Scientist: A proline sits on a strand in the middle of this site, with the binder's hydrophobic side chains gathered around it. The target is a bacterial pyridoxamine 5'-phosphate oxidase N-terminal domain-containing protein, and the design is a 65-residue minibinder.

Target: MERVFEFLKRAGIWYLATVDEYGNPQVRPFGAQNIFEGKLYIETGLKKQVAKQMLAHPRISISGMVEDKWIRLDAYAVYDERLEAQAAMLEANPTLKTMYAVGDGNTAVFYLKNAKANICSLNKEPEIIEFG

Starting binder: NDSGMTPEERAENIENVIDLIMIGINKGYSEASIRFRAKALAEIYGFEDADEALEEALEEAKKRQ

Backbone model:
Amino acid sequence: MERVFEFLKRAGIWYLATVDEYGNPQVRPFGAQNIFEGKLYIETGLKKQVAKQMLAHPRISISGMVEDKWIRLDAYAVYDERLEAQAAMLEANPTLKTMYAVGDGNTAVFYLKNAKANICSLNKEPEIIEFG
Amino acid sequence: NDSGMTPEERAENIENVIDLIMIGINKGYSEASIRFRAKALAEIYGFEDADEALEEALEEAKKRQ
Repeated sequence: MERVFEFLKRAGIWYLATVDEYGNPQVRPFGAQNIFEGKLYIETGLKKQVAKQMLAHPRISISGMVEDKWIRLDAYAVYDERLEAQAAMLEANPTLKTMYAVGDGNTAVFYLKNAKANICSLNKEPEIIEFG
Repeated sequence: NDSGMTPEERAENIENVIDLIMIGINKGYSEASIRFRAKALAEIYGFEDADEALEEALEEAKKRQ
């Protein structure tokens, strides 16, 4: 799990894929991650379509790049409504505080369950990491 | 502006371009790098005028800082 967290942190901008209400793939940039209570968390706003999509269909995929490597991370997003999980995310990613606050009714954190990551490069076997 | 996009899709796509800009600012990327990445994303989404979409998103990102 820590290897995946560090990869996403080094990537800076990574991409989250979800499934919409019509079964179509949707993808957008993300940039925040946190480890809290031994789980890997991501953050968005409940007002955004990505949150509605993950609540309705929790199956997600994540991709990002660091130098000549990329990650393929598949998981289930689990919504955590607890204020302490929100607080932990905002403290770990303090620039989010310009747009989000603990308990504002919009801040939403999800942890990754049944996660499988492949960290790939052109000339080597992928590094496979499973957690959650 | 509507290269097959519904108004809802357009609003979502613009929001994603804004998010990329905000992430880039927060991570300390150069303005040139942010603009290049944001324009590329707008082009991928199929905006008829990617430069116009980029400037719209940049203006909104400034308001949110």

Colleague: The structures are models, and every effect on binding is an estimate drawn from them, untested by experiment.

Scientist: The first binder mutant changes asparagine 16 to glutamate and arginine 37 to tyrosine. Asn16, on helix 1, rests against target Arg28; Arg37, on helix 2, grazes target Ile13. If built, would it outbind the starting design?

Colleague: Probably not; it is predicted to fall far short, with no reliable binding pose. Glutamate beside arginine looks attractive, but opposite charges also need suitable geometry. Either substitution could be responsible.

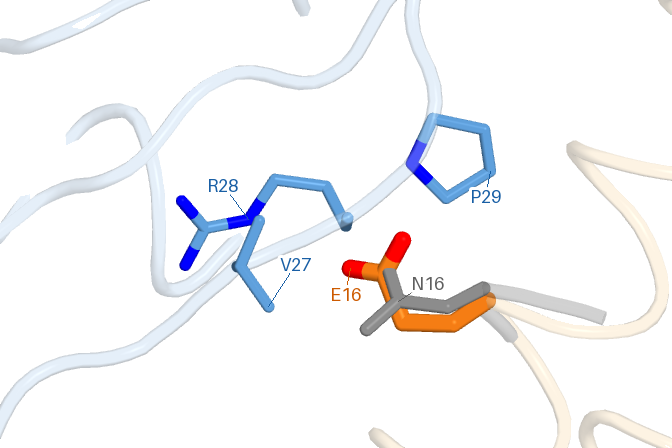
Asparagine 16 to glutamate, with the old side chain gray, the new one orange, and target Val27, Arg28 and Pro29 blue. Dashes in these pictures mark polar contacts in a single prediction; the text goes by what most predictions agree on, which may be fewer bonds.

Scientist: Take asparagine 16 to aspartate, beside target Arg28, with tyrosine 45 to tryptophan. Tyr45, on helix 2, hydrogen-bonds to the backbone of target Val27. Which way does binding move?

Colleague: Steeply downward, the predictions say, and no convincing complex forms. Tryptophan is bulkier and lacks the hydroxyl, so it may be unable to reproduce that bond.

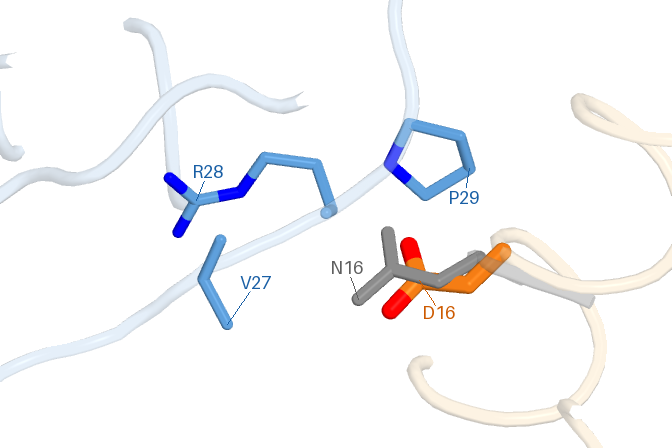
Asparagine 16 to aspartate, with target Val27, Arg28 and Pro29.

Scientist: Next come tyrosine 29 to arginine and leucine 41 to lysine. Tyr29, in a loop, touches target Ile13; Leu41, on helix 2, meets target Pro29. Is stronger binding predicted?

Colleague: No, it appears much weaker, and the placement is uncertain. Both substitutions bring charge to nonpolar contacts, where shedding water is probably costly.

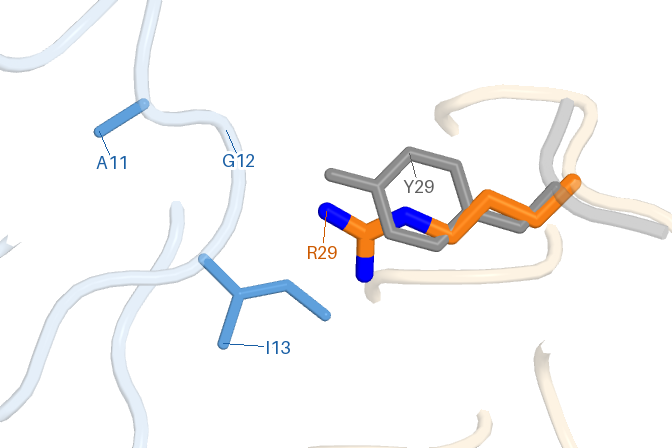
Tyrosine 29 to arginine, overlaid on the earlier pose, with target Ala11, Gly12 and Ile13.

Scientist: On binder helix 1, Glu12 lies against target Gln49 and Leu20 against target Pro29. Where does glutamate 12 to asparagine with leucine 20 to phenylalanine stand relative to the start?

Colleague: Far behind in predicted binding, without a dependable pose. A rigid ring may fit poorly where leucine meets the proline, though its effect isn't isolated.

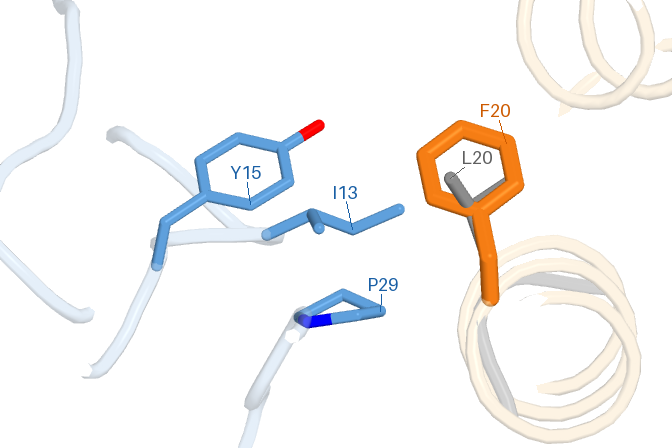
Leucine 20 to phenylalanine, with target Ile13, Tyr15 and Pro29.

Scientist: Consider aspartate 19 to lysine, asparagine 26 to glutamate and tyrosine 29 to methionine. Asp19 forms a salt bridge with target Lys48, while the others touch target Thr95 and Ile13, respectively. Might this mutant bind more poorly?

Colleague: Yes, far poorer binding is expected, and no clear interface emerges. Replacing a salt bridge with two facing positive charges is a plausible contributor.

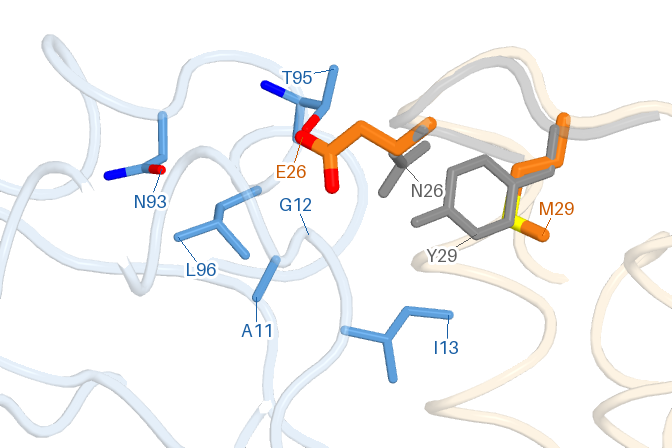
Tyrosine 29 to methionine and asparagine 26 to glutamate, overlaid on the earlier pose, with target residues including Ile13 and Thr95.

Scientist: Returning to the contacts with target Gln49 and Pro29, would a mutant built with glutamate 12 to arginine and leucine 20 to lysine beat the start?

Colleague: Probably not; modelled binding falls far short. Its pose is unresolved, but lysine would presumably put a charge in the hydrophobic cluster around the proline.

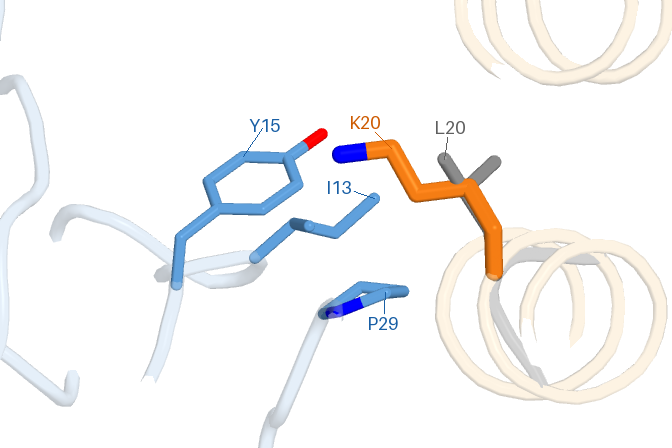
Leucine 20 to lysine, overlaid on the earlier pose, with target Ile13, Tyr15 and Pro29.

Scientist: On binder helix 1, Glu15 brushes target Lys48, and Ile23 nestles among target Ile13, Pro29, Phe30 and Gly31. In which direction do glutamate 15 to tryptophan and isoleucine 23 to threonine push binding?

Colleague: Sharply downward in the prediction, leaving no trustworthy pose. The smaller, more polar threonine may underfill that central patch, although tryptophan could also interfere.

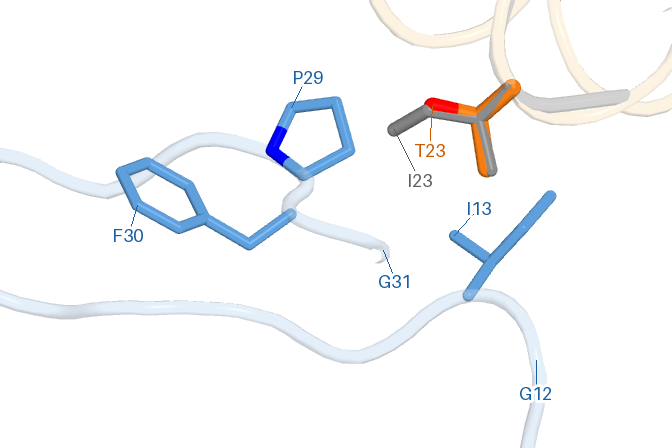
Isoleucine 23 to threonine, overlaid on the earlier pose, with target Gly12, Ile13, Pro29, Phe30 and Gly31.

Scientist: Now lysine 27 to methionine and arginine 64 to tyrosine. Lys27 touches target Gly12 and hydrogen-bonds to the target's Gly31 backbone; Arg64, on helix 3, just reaches target Thr98. Is this mutant predicted to bind more strongly?

Colleague: No, it appears comparable, so neither is kept. Met27 retains the Gly12 contact but loses the hydrogen bond. Tyr64 lies against target Thr98 and Met99, bonding to Thr98 through its own backbone. Gain and loss may cancel.

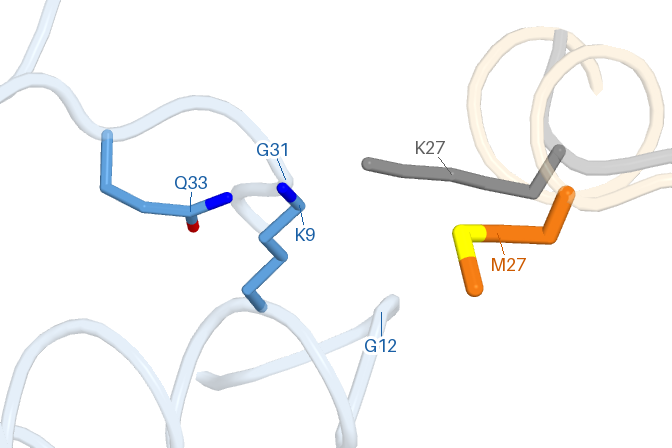
Lysine 27 to methionine, with target Lys9, Gly12, Gly31 and Gln33.

Scientist: Where does glutamate 12 to isoleucine with asparagine 26 to aspartate stand against the start? The old residues meet target Gln49 and Thr95.

Colleague: Behind it in computed binding. Both contacts persist, and Asp26 even adds a hydrogen bond to Thr95, so the contacts don't explain the decline.

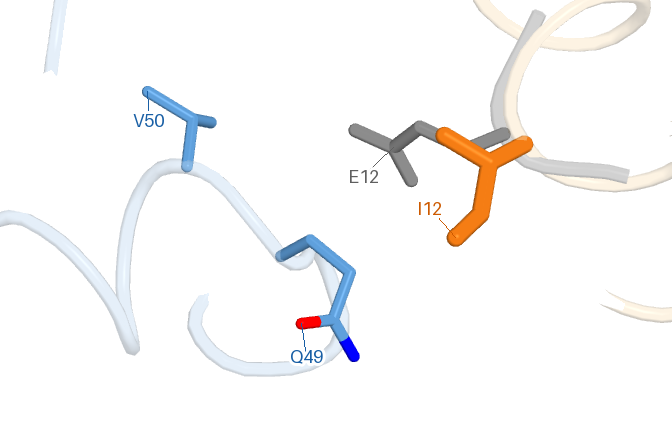
Glutamate 12 to isoleucine, with target Gln49 and Val50.

Scientist: Might pairing asparagine 16 to aspartate with tyrosine 29 to arginine, at the contacts with target Arg28 and Ile13, weaken binding?

Colleague: Yes, much weaker binding is expected, with no settled pose. Both substitutions appear in earlier setbacks, but never alone, so their shares remain unknown.

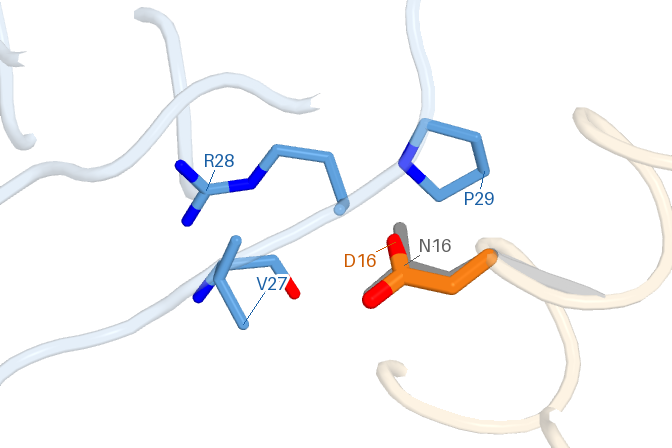
Asparagine 16 to aspartate, overlaid on the earlier pose, with target Val27, Arg28 and Pro29.

Scientist: Take isoleucine 25 to threonine on helix 1 and isoleucine 44 to valine on helix 2. Neither isoleucine steadily touches the target. If built, would this mutant outbind the start?

Colleague: Most likely, yes; its predicted gain makes it the best design so far, and both substitutions carry forward. Neither new residue makes steady contact either, so the cause may be indirect, perhaps in how the helices sit together.

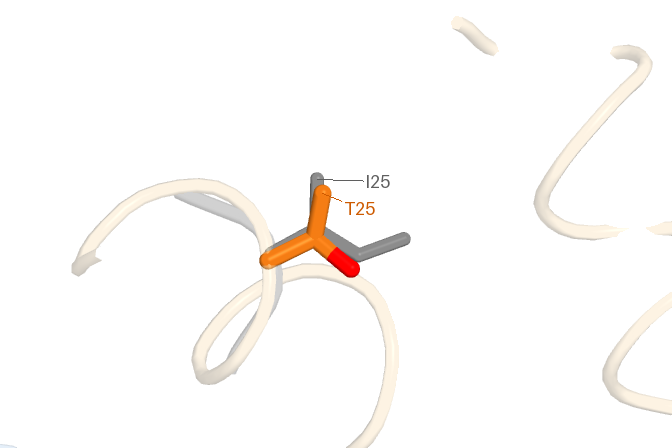
Isoleucine 25 to threonine, with no target residue near enough to draw.

Scientist: From that design, which way do aspartate 19 to alanine and glutamate 59 to aspartate push binding? Asp19 pairs with target Lys48; Glu59, on helix 3, has no lasting target contact.

Colleague: Downward, by prediction. Ala19 scarcely reaches Lys48, and Asp59 gains no steady contact. The lost salt bridge is the likelier cause.

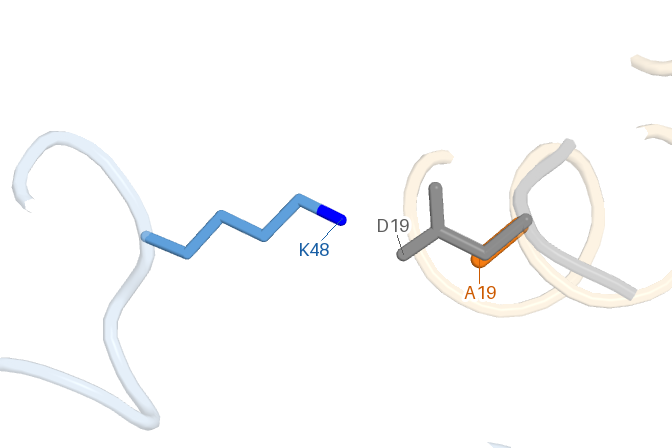
Aspartate 19 to alanine, with target Lys48.

Scientist: Binder Lys27 touches target Gly12 and Gly31 and bonds to the latter's backbone, as binder Tyr45 does to target Val27. Is lysine 27 to glutamine with tyrosine 45 to phenylalanine predicted to strengthen binding?

Colleague: No, binding appears far weaker, with no credible pose. Phenylalanine lacks the hydroxyl and glutamine has less reach than lysine, so both backbone bonds may be lost together.

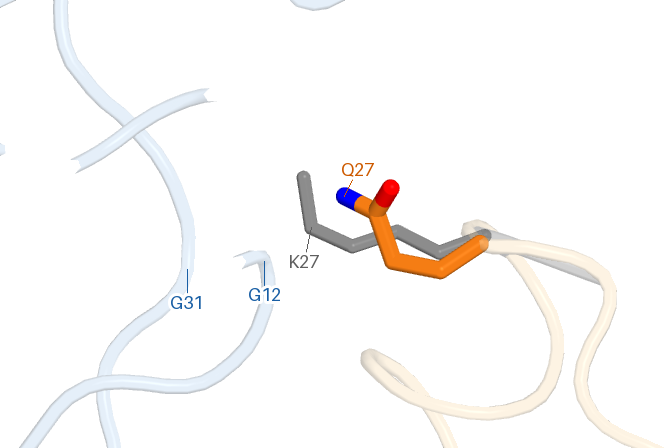
Lysine 27 to glutamine, with target Gly12 and Gly31.

Scientist: Next are isoleucine 23 to asparagine and glycine 24 to tyrosine. Ile23 covers target Ile13 and Pro29 through Gly31, while Gly24 skims Ile13. Where does this stand against the best design so far?

Colleague: Far behind in modelled binding, and it cannot be placed reliably. Asparagine may strand a polar group in the hydrophobic center, and tyrosine may crowd the space glycine leaves.

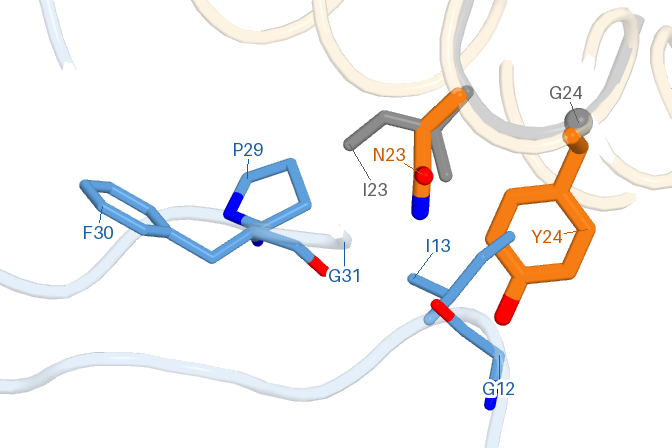
Isoleucine 23 to asparagine and glycine 24 to tyrosine, overlaid on the earlier pose, with target Gly12, Ile13 and Pro29 through Gly31.

Scientist: Might asparagine 16 to glutamine, lysine 27 to glutamine and tyrosine 29 to methionine give poorer binding? Their current target partners are Arg28, the two glycines and Ile13, respectively.

Colleague: Yes, a large loss is expected, and the interface is undefined. Altered polar reach or the missing aromatic ring could each matter.

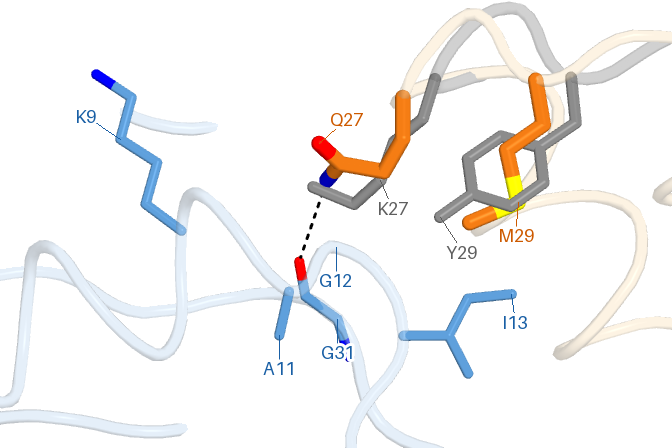
Lysine 27 to glutamine and tyrosine 29 to methionine, with target Lys9, Ala11, Gly12, Ile13 and Gly31.

Scientist: Consider tyrosine 29 to phenylalanine and glutamate 52 to alanine. Tyr29 leans on target Ile13; Glu52, on helix 3, has no steady target partner. Would this mutant, once built, outbind the best design so far?

Colleague: Most likely, yes, by a large predicted margin, and both are kept. Phe29 touches target Gly12 as well as Ile13. Binder Leu20 gains target Tyr15, while binder Ile23 and Lys27 stop packing against target Pro29 and Gly31, respectively. The ring may settle better without its hydroxyl, though alanine could also help by stabilizing its helix.

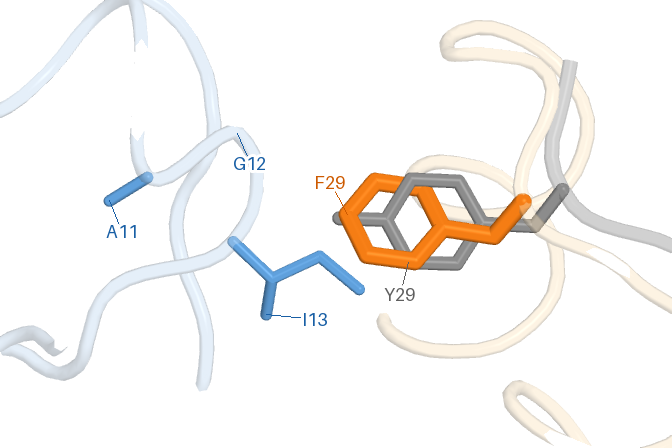
Tyrosine 29 to phenylalanine, with target Ala11, Gly12 and Ile13.

Scientist: In which direction do glutamate 12 to glutamine and leucine 41 to valine move binding? The old residues contact target Gln49 and Pro29.

Colleague: Far downward in the models, with no firm pose. Valine is hydrophobic too, but may be too short to reach the proline; the lost charge at binder position 12 could also count.

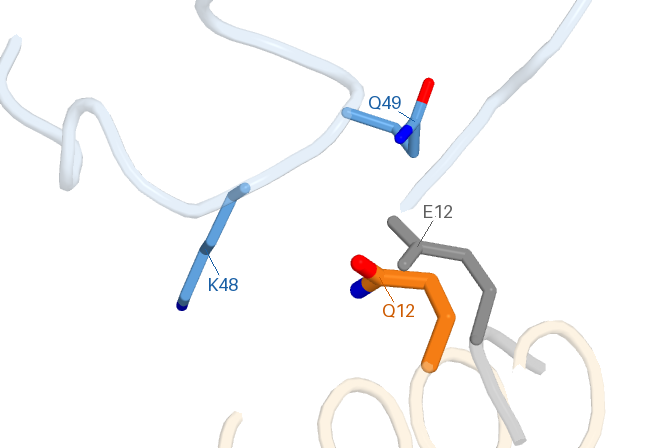
Glutamate 12 to glutamine, with target Lys48 and Gln49.

Scientist: Now glutamate 12 to aspartate, valine 17 to leucine on helix 1, and aspartate 49 to serine in a binder loop. Only Glu12 steadily touches the target, at Gln49. Is stronger binding predicted?

Colleague: Yes, it appears stronger, and all three carry forward. Asp12 still meets target Gln49, which gains a hydrogen bond from binder Glu8, while binder Leu20 loses target Tyr15. The shorter acid may make room for Glu8, but no single substitution can be credited.

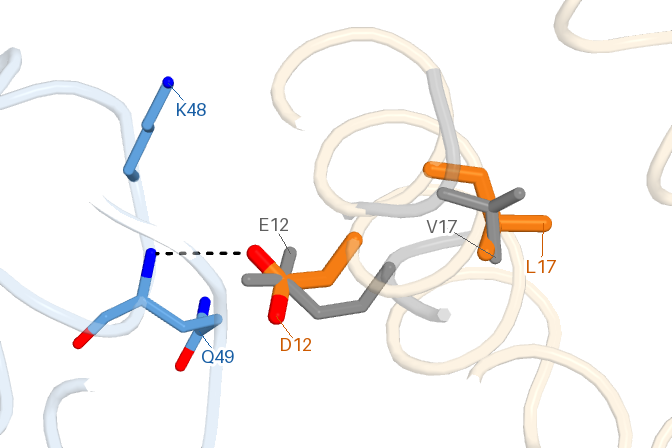
Glutamate 12 to aspartate and valine 17 to leucine, with target Lys48 and Gln49.

Scientist: Take glutamate 8 to histidine, aspartate 19 to tyrosine and phenylalanine 29 to valine. The old residues hydrogen-bond to target Gln49, pair with target Lys48 and cover target Gly12 and Ile13, respectively. Where does this mutant stand?

Colleague: Far behind the best design so far in predicted binding. His8 and Val29 hardly reach the target. Tyr19 trades the salt bridge for target Pro29, Phe30, Met99 and a bond to the Gly31 backbone. Binder Ile23 leaves Phe30 and Gly31 to join binder Met22 against Met99, and binder Leu20 gains target Ile13. The helix seems to shift, and the new contacts apparently fail to replace the old.

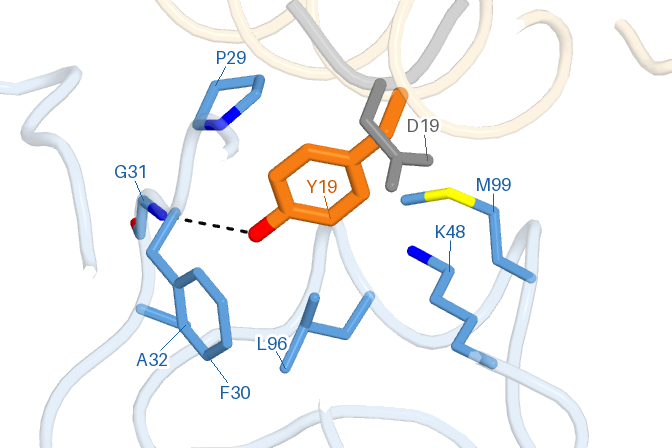
Aspartate 19 to tyrosine, with target residues including Pro29, Phe30, Gly31, Lys48 and Met99.

Scientist: Which design is best overall?

Colleague: The one combining Asp12, Leu17, Thr25, Phe29, Val44, Ser49 and Ala52. It is predicted to bind far better than the start, with a confidently modelled interface.

Final binder: NDSGMTPEERADNIENLIDLIMIGTNKGFSEASIRFRAKALAEVYGFESADAALEEALEEAKKRQ

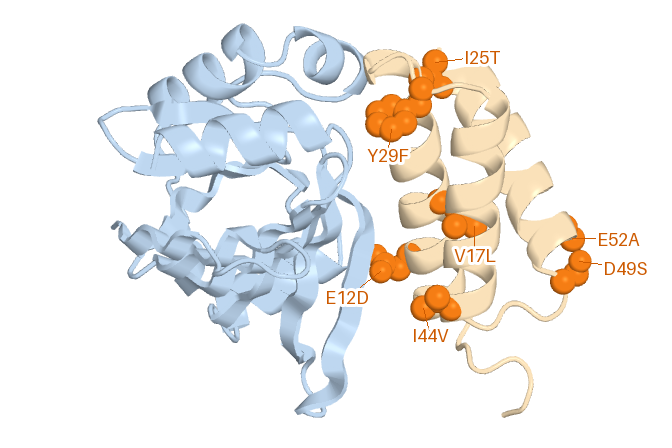
The final complex, with the target pale blue, the binder pale orange and side chains that differ from the start as orange spheres.

Scientist: What does this target want from a binder?

Colleague: The predictions favor a hydrophobic center: Leu20 and Leu41 against target Pro29, Ile23 against target Phe30 and Gly31, and the Phe29 ring over target Gly12 and Ile13. Around it, they favor acids, with Asp19 at target Lys48 and Glu8 and Asp12 at target Gln49, and small neutral amides, with Asn16 at target Arg28 and Asn26 at target Thr95. Binder Tyr45 and Lys27 donate hydrogen bonds to the target's backbone, though one mutant gives up the lysine's bond and holds level.

They disfavor designs that put charge, polarity or extra bulk in the center, shorten its side chains, or break the salt bridge. Positions without steady target contact are worth exploring, since every improved mutant changes at least one. Because the substitutions always come in groups, each preference remains an inference.